The target is competence protein CoiA from Pseudidiomarina.

Target sequence: MEAFATDIETGRTIHISNALNSKNYICKVCGTQLFPIMGTVKKRHFRHKSLKKHQHRINGETRLHREAKRILEFFKLVELPDQLGPAELEYVQLEKSHIRGPHVIRPDVTARVGSQEIFIEIKVTHAVSEYKRDRLLAFNIDTIEIDLSMYVGRTTLSEHDLQMAVIFDARRTFVHRRGIHLFPRLTSRLYHFWNKLRGLLKPRRPMKFQDRDPDSGQSYWNFG

Starting minibinder: MTNLEFIRRILEPAKDTPQGRFARQFIDGFLKEAKSDEERDERAKAVADLLREFKDELIKEFR

Predicted complex (target, then binder):
Amino acid sequence: MEAFATDIETGRTIHISNALNSKNYICKVCGTQLFPIMGTVKKRHFRHKSLKKHQHRINGETRLHREAKRILEFFKLVELPDQLGPAELEYVQLEKSHIRGPHVIRPDVTARVGSQEIFIEIKVTHAVSEYKRDRLLAFNIDTIEIDLSMYVGRTTLSEHDLQMAVIFDARRTFVHRRGIHLFPRLTSRLYHFWNKLRGLLKPRRPMKFQDRDPDSGQSYWNFG
Amino acid sequence: MTNLEFIRRILEPAKDTPQGRFARQFIDGFLKEAKSDEERDERAKAVADLLREFKDELIKEFR
């Protein structure tokens, strides 16, 4: 189930809550038409006109990885590693290529926190490769890895659970850091608000390894 | 003012900021997942209490 689609006319990413039946949507991954399903009985989502093309394309990219990037693009909010707190992202670009002399890199997410550019990498099954780490050093841009590997084996992962994981709860580290400097962050009062809002959910479950087969016949990306 | 009315008042301006969008969608989902009217009222009270605690900051952020 897809929570996001691309509006064909504007190229913008649209959450299902803002969808209109009169507009045309596509999946950015496979290019197939998406229809908004906005009934009151089932969870609202975008449905593919045909899943065949999408399933073939997804062999090289997981739905979890794709949805995480779109969450950051849409909400423009992320908790920084090392207790630095939540920050607002500006100028979010997915899969932007960066060239600096002979070096080329394409982070999952490029953004700014204040005046400082950052890269965000989403780990689902594969960590950032040693080759990519070497290229990140050459660019010398603060780079964060958000580790969603512990969410892969869940039998049901709601849209809210995934949003919380990506923005706040999933383990995150600096893969590369330019040295010690302060990021502009939300004020301490807004930081406490977000922590308390997170606390309205049930207590966190004990950590479990997600070694379940993704093809077990149950969707663990059910955003409903 | 009911808790739901207060929540709607605080969240209505939050349409176009990143933090406001997240708060609105999260809170709406949290309230809609309640399985009974009693549970919904309890959730609404918890959310409203939290919004009251941070009202001044949220008003500035959402406007």

All structures and outcomes here come from comparing computer predictions, not from measurements.

## Variant 1

Problem: What does A23I/F26Q, in helix 2, do to the starting binder?

Solution: It ranks far higher and becomes the current lead. Binder A23 touches only target W194, whereas I23 also reaches F193 and L197, plausibly filling this hydrophobic patch better. Binder Q26 gives up the phenylalanine's contact with target L197, keeps M164 and L201, and adds hydrogen bonds to H160 and Q163. This comparison cannot divide the credit between the substitutions.

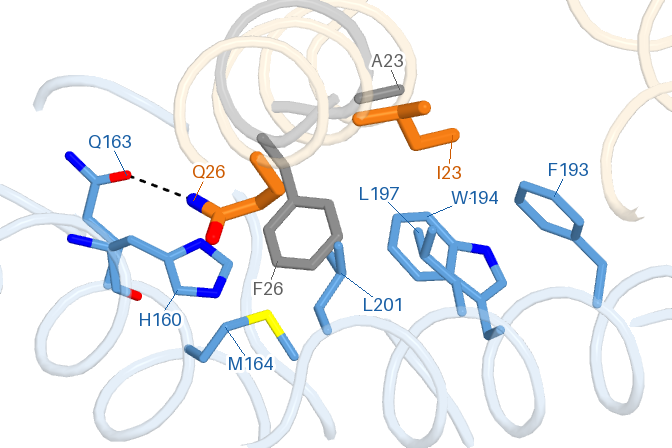
A23I/F26Q, with old side chains gray, new ones orange, and target residues including H160, Q163 and W194 blue. In every panel, a dashed line is a polar contact in that particular model; the text follows the consensus of the predictions, so the two can differ.

## Variant 2

Problem: How does I23K/L51A compare with the current lead?

Solution: Predicted affinity is much lower. Binder K23 keeps target W194 and L197 but loses F193, which the shortened A51 in helix 3 now only grazes. Charge in a nonpolar patch and thinner packing may both contribute.

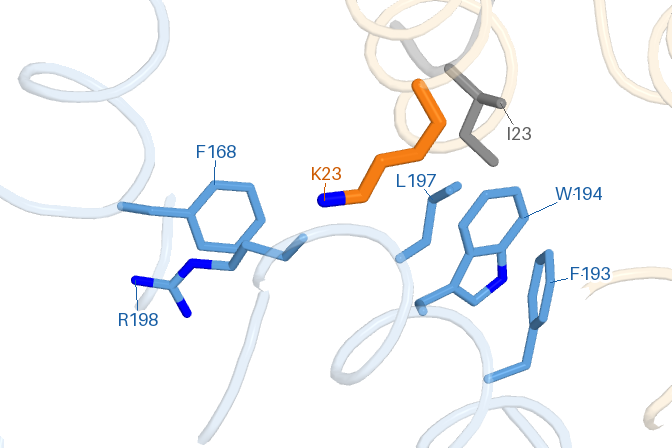
I23K beside target F193, W194 and L197.

## Variant 3

Problem: What happens when F30Y adds a hydroxyl in helix 2?

Solution: The rank is about the same, and F30 stays. Either ring rests against target L200 and L201, and the hydroxyl gains no hydrogen bond to the target.

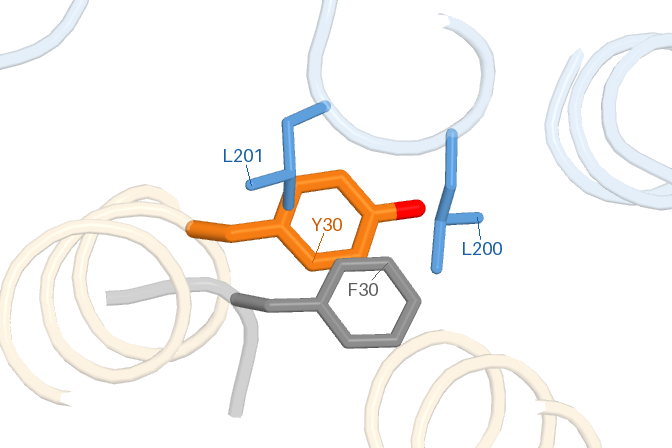
F30Y beside target L200 and L201.

## Variant 4

Problem: How does P18D/F30K, placing charges in helix 2, fare?

Solution: The pair is expected to hurt. Binder D18 keeps target K76 and exchanges E88 for F75, while binder K30 keeps target L201 but loses L200. Lysine probably covers these leucines less well than a ring, though either substitution could be responsible.

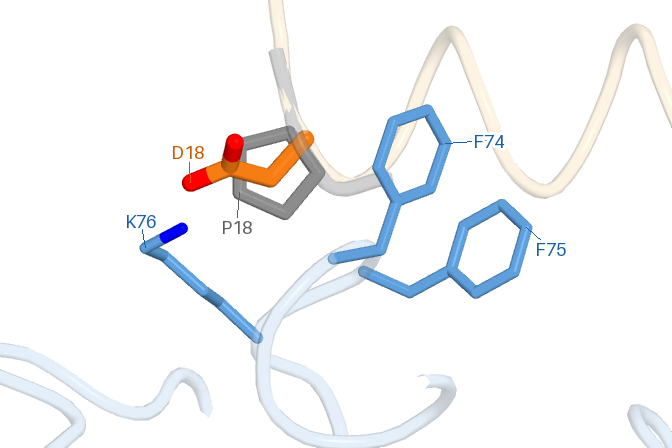
P18D near target F75 and K76, with the old binder overlaid on the new pose.

## Variant 5

Problem: Does removing a helix 2 charge with R21Q matter?

Solution: Computed binding is essentially unchanged, so R21 remains. Arginine's hydrogen bond to the backbone of target F74 gives way to packing against that residue. Gains and losses elsewhere may balance out.

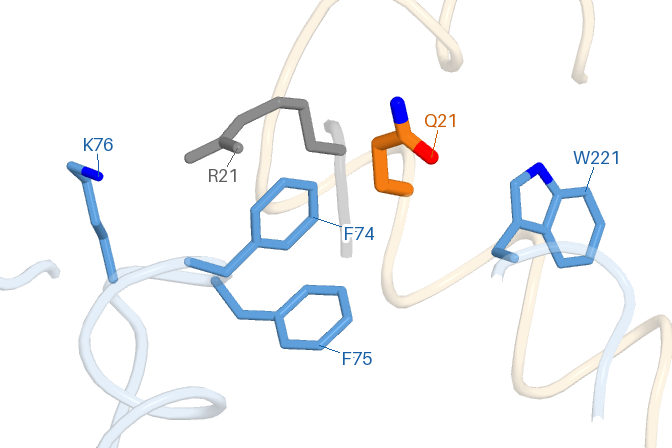
R21Q near target F74, F75 and K76.

## Variant 6

Problem: What follows from Q26F, which restores the starting residue?

Solution: Computed binding goes down sharply. The hydrogen bonds to target H160 and Q163 disappear and the binder shifts, setting the ring against target F168, W194, L201 and W221. With binder I23 present, glutamine is clearly preferred, perhaps because its polar contacts position the helix.

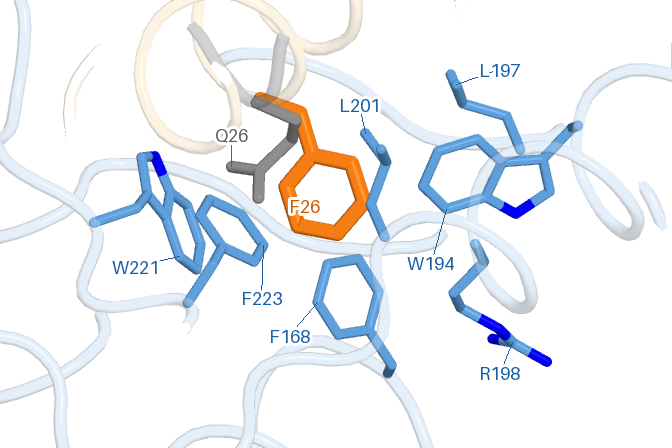
Q26F near target F168, W194 and W221, with the old binder overlaid on the new pose.

## Variant 7

Problem: How does F30L/L58K, spanning helices 2 and 3, rank?

Solution: It ranks far lower. In the current lead, binder F30 covers target L200 and L201, and binder L58 meets target F193. The variant cannot be placed reliably on the target, so its contacts offer no explanation.

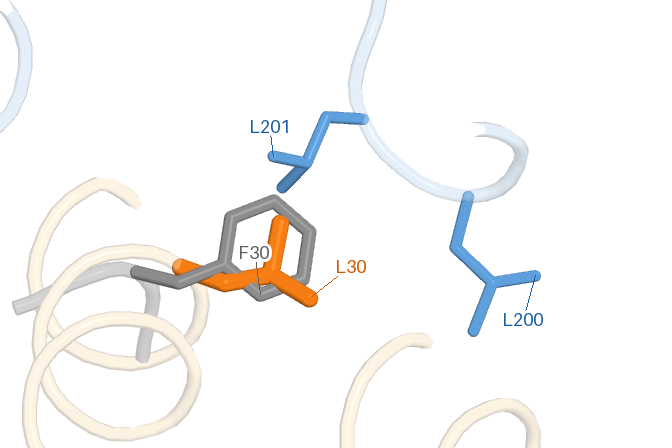
F30L with target L200 and L201.

## Variant 8

Problem: What is the effect of F22Y in helix 2?

Solution: It is expected to reduce affinity. Tyrosine retains target F75, L77, I167, F168 and W194 but loses Q163 and M164. This largely hydrophobic pocket probably accommodates a hydroxyl poorly.

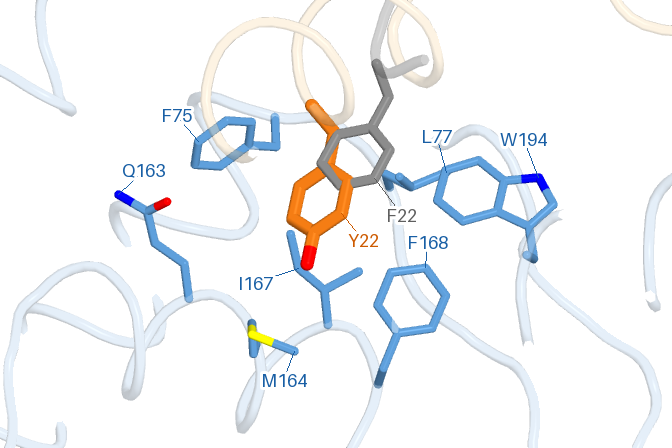
F22Y among target F75, L77, I167, F168 and W194.

## Variant 9

Problem: Does Q19V/I23R, in helix 2, help or hurt?

Solution: It is expected to hurt. Binder V19 still touches target E88 and W194 but cannot make glutamine's hydrogen bonds to them. Binder R23 loses target L197 and brings charge to a nonpolar patch. Either change could explain the decline.

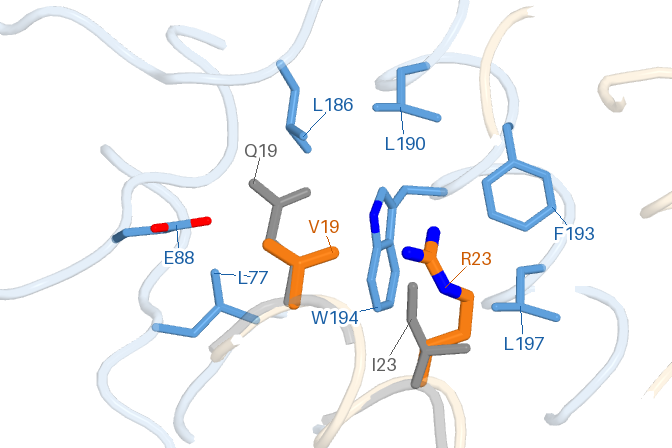
Q19V/I23R near target E88, F193, W194 and L197.

## Variant 10

Problem: What does shortening a helix 2 amide with Q25N do?

Solution: Predicted affinity is higher, making this the current lead. Binder N25 still lies against target F75 and adds a backbone hydrogen bond with H160, while binder Q26 gains a bond to that histidine's backbone. The shorter side chain may let the helix settle more snugly.

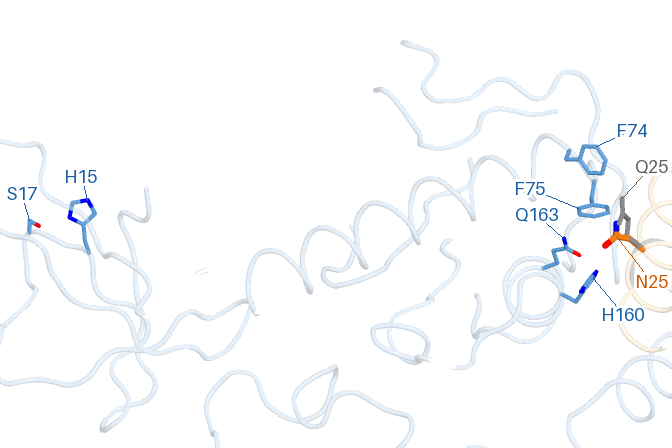
Q25N near target F75, H160 and Q163.

## Variant 11

Problem: How does the current lead respond to F54L in helix 3?

Solution: Predicted affinity falls steeply. Binder F54 spans target R189, H192, F193 and K196, whereas leucine reaches only F193. The ring's breadth seems to matter beyond its hydrophobicity.

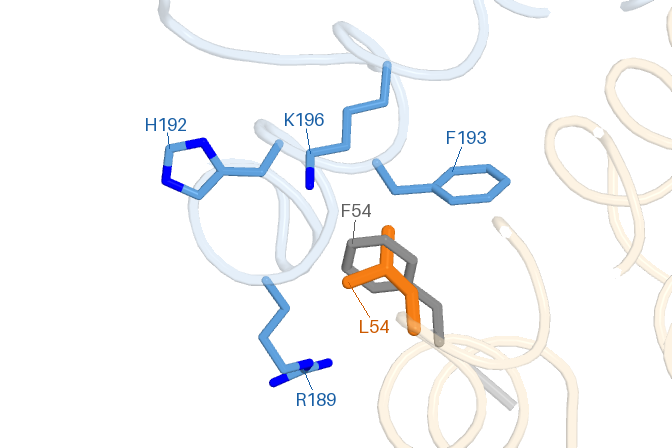
F54L beside target R189, H192, F193 and K196.

## Variant 12

Problem: Where does Q26R/E57D rank?

Solution: It ranks much lower. Binder R26 keeps target M164 and L201 but forfeits the hydrogen bonds to H160 and Q163. In helix 3, binder D57 preserves the salt bridge to target R189, so Q26R is the likelier cause, although it is not tested alone.

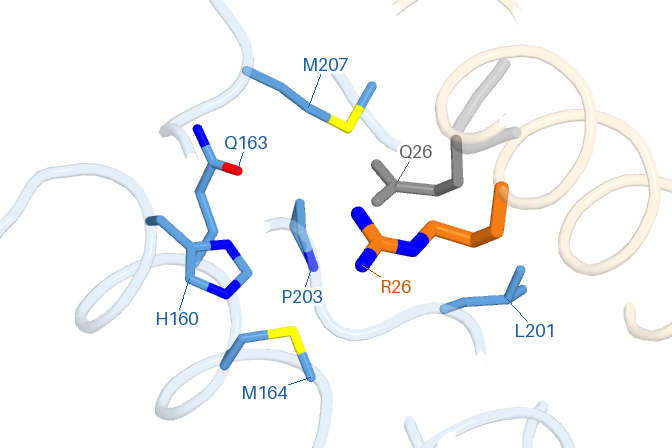
Q26R near target H160, Q163, M164 and L201.

## Variant 13

Problem: What comes of the smaller, more polar side chain in I27T?

Solution: Predicted affinity holds about steady, and I27 is retained. Isoleucine touches target L197 from helix 2, while threonine has no consistent target partner. That contact appears dispensable, perhaps because binder I23 and L50 also cover this leucine.

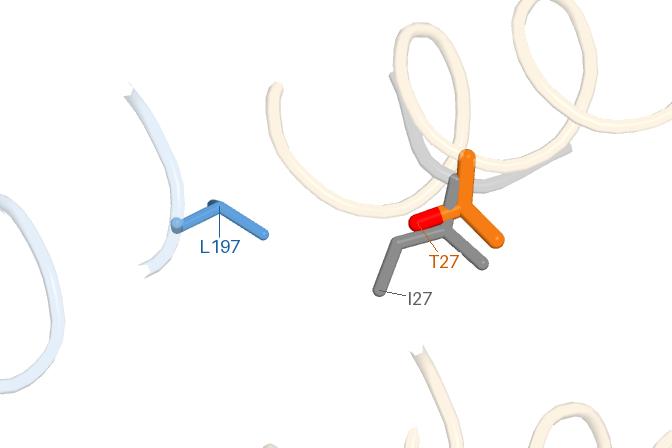
I27T near target L197.

## Variant 14

Problem: What does L50S do in helix 3?

Solution: It is expected to reduce affinity greatly. Binder L50 nestles against target F193, K196 and L197, while serine only brushes F193 and K196. The small polar residue probably leaves a gap.

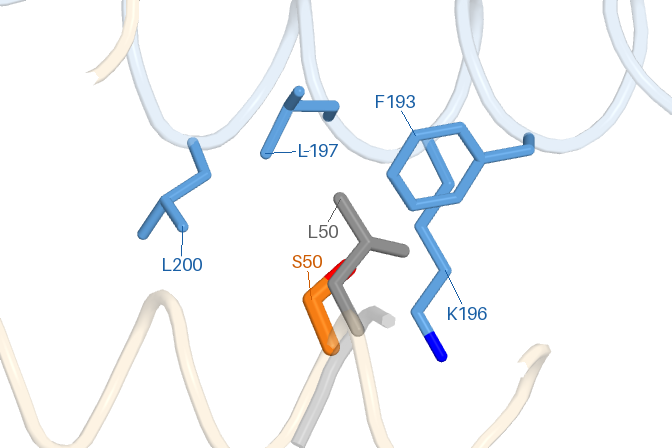
L50S near target F193, K196 and L197.

## Variant 15

Problem: How does N25V/L51F compare with the current lead?

Solution: Computed binding goes up, and both substitutions are carried forward. Binder V25 stays against target F75, although the backbone hydrogen bonds with H160 are lost. Binder F51, like leucine, meets target F193. Elsewhere, binder R21 and V47 gain packing against target F74 and L200, respectively. Better nonpolar fit may outweigh the lost bonds, but neither substitution is isolated.

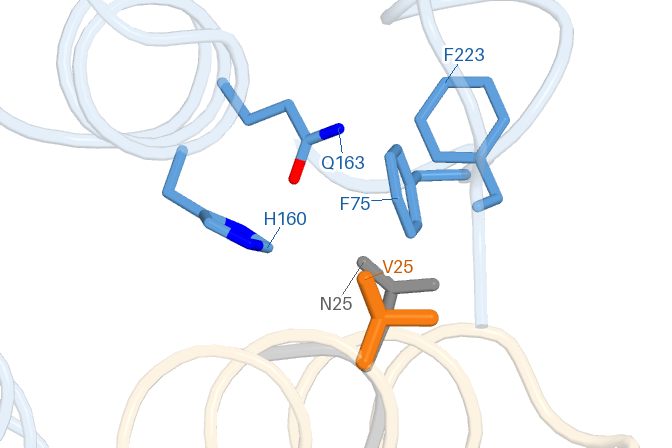
N25V near target F75, H160 and Q163.

## Variant 16

Problem: What is the outcome of V25H/L50D?

Solution: It ranks lower. Binder H25 keeps contact with target F75. Binder D50 trades leucine's packing against target F193, K196 and L197 for a salt bridge with K196. Given L50S, lost packing is the likelier cause, though histidine may contribute.

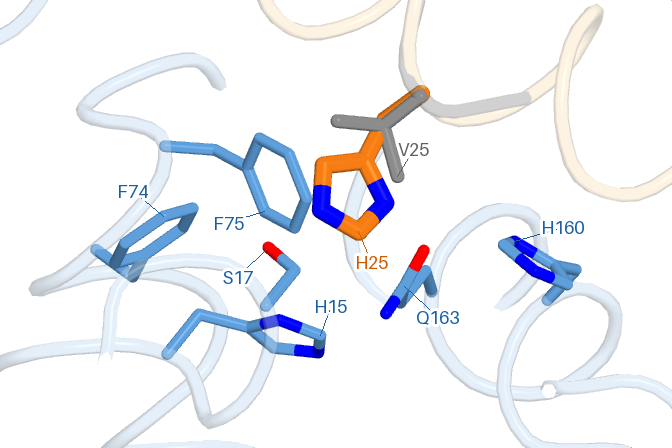
V25H near target F75 and H160, with the old binder overlaid on the new pose.

## Variant 17

Problem: What does F30Y do now that the binder carries V25 and F51?

Solution: The rank again hardly moves, and F30 stays. Tyrosine keeps target L201 but loses L200, while binder E33 gains contact with target R204, possibly compensating.

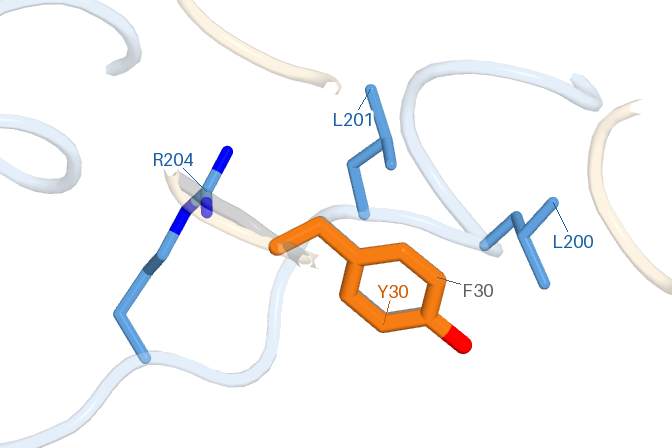
F30Y near target L200, L201 and R204.

## What the target favors

The best design is variant 15, which carries A23I/Q25V/F26Q/L51F relative to the start. It ranks far higher than that binder, and its interface is predicted with confidence.

Final sequence: MTNLEFIRRILEPAKDTPQGRFIRVQIDGFLKEAKSDEERDERAKAVADLFREFKDELIKEFR

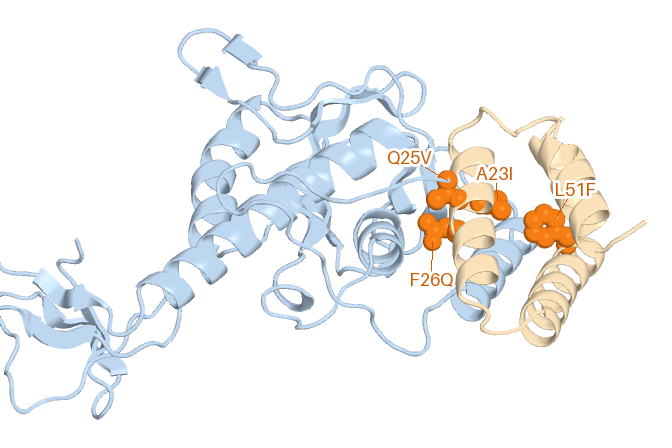
The final complex, with the target pale blue, the binder pale orange and the substituted side chains as orange spheres.

In binder helix 2, the predictions favor phenylalanine at 22 in the pocket around target F75, F168 and W194, isoleucine at 23 against target W194 and L197, and either phenylalanine or tyrosine at 30 beside target L201. Glutamine at 26 supplies a hydrogen bond to target Q163. Glutamine at 19, with less direct evidence of its value, bonds to target E88 and W194. Compact side chains appear to suit binder position 25, while 21 and 27 tolerate the substitutions tried.

In helix 3, they favor bulky hydrophobic residues around target F193, most clearly binder L50 and F54, accompanied by F51 and L58. Alongside, binder E53 and E57 form salt bridges with target K196 and R189, respectively.

The predictions argue against shrinking binder 50 or 54, adding a hydroxyl at 22, or giving up glutamine at 26. Charges at binder 23, 30, 50 and 58 also look best avoided, although that evidence comes only from paired substitutions.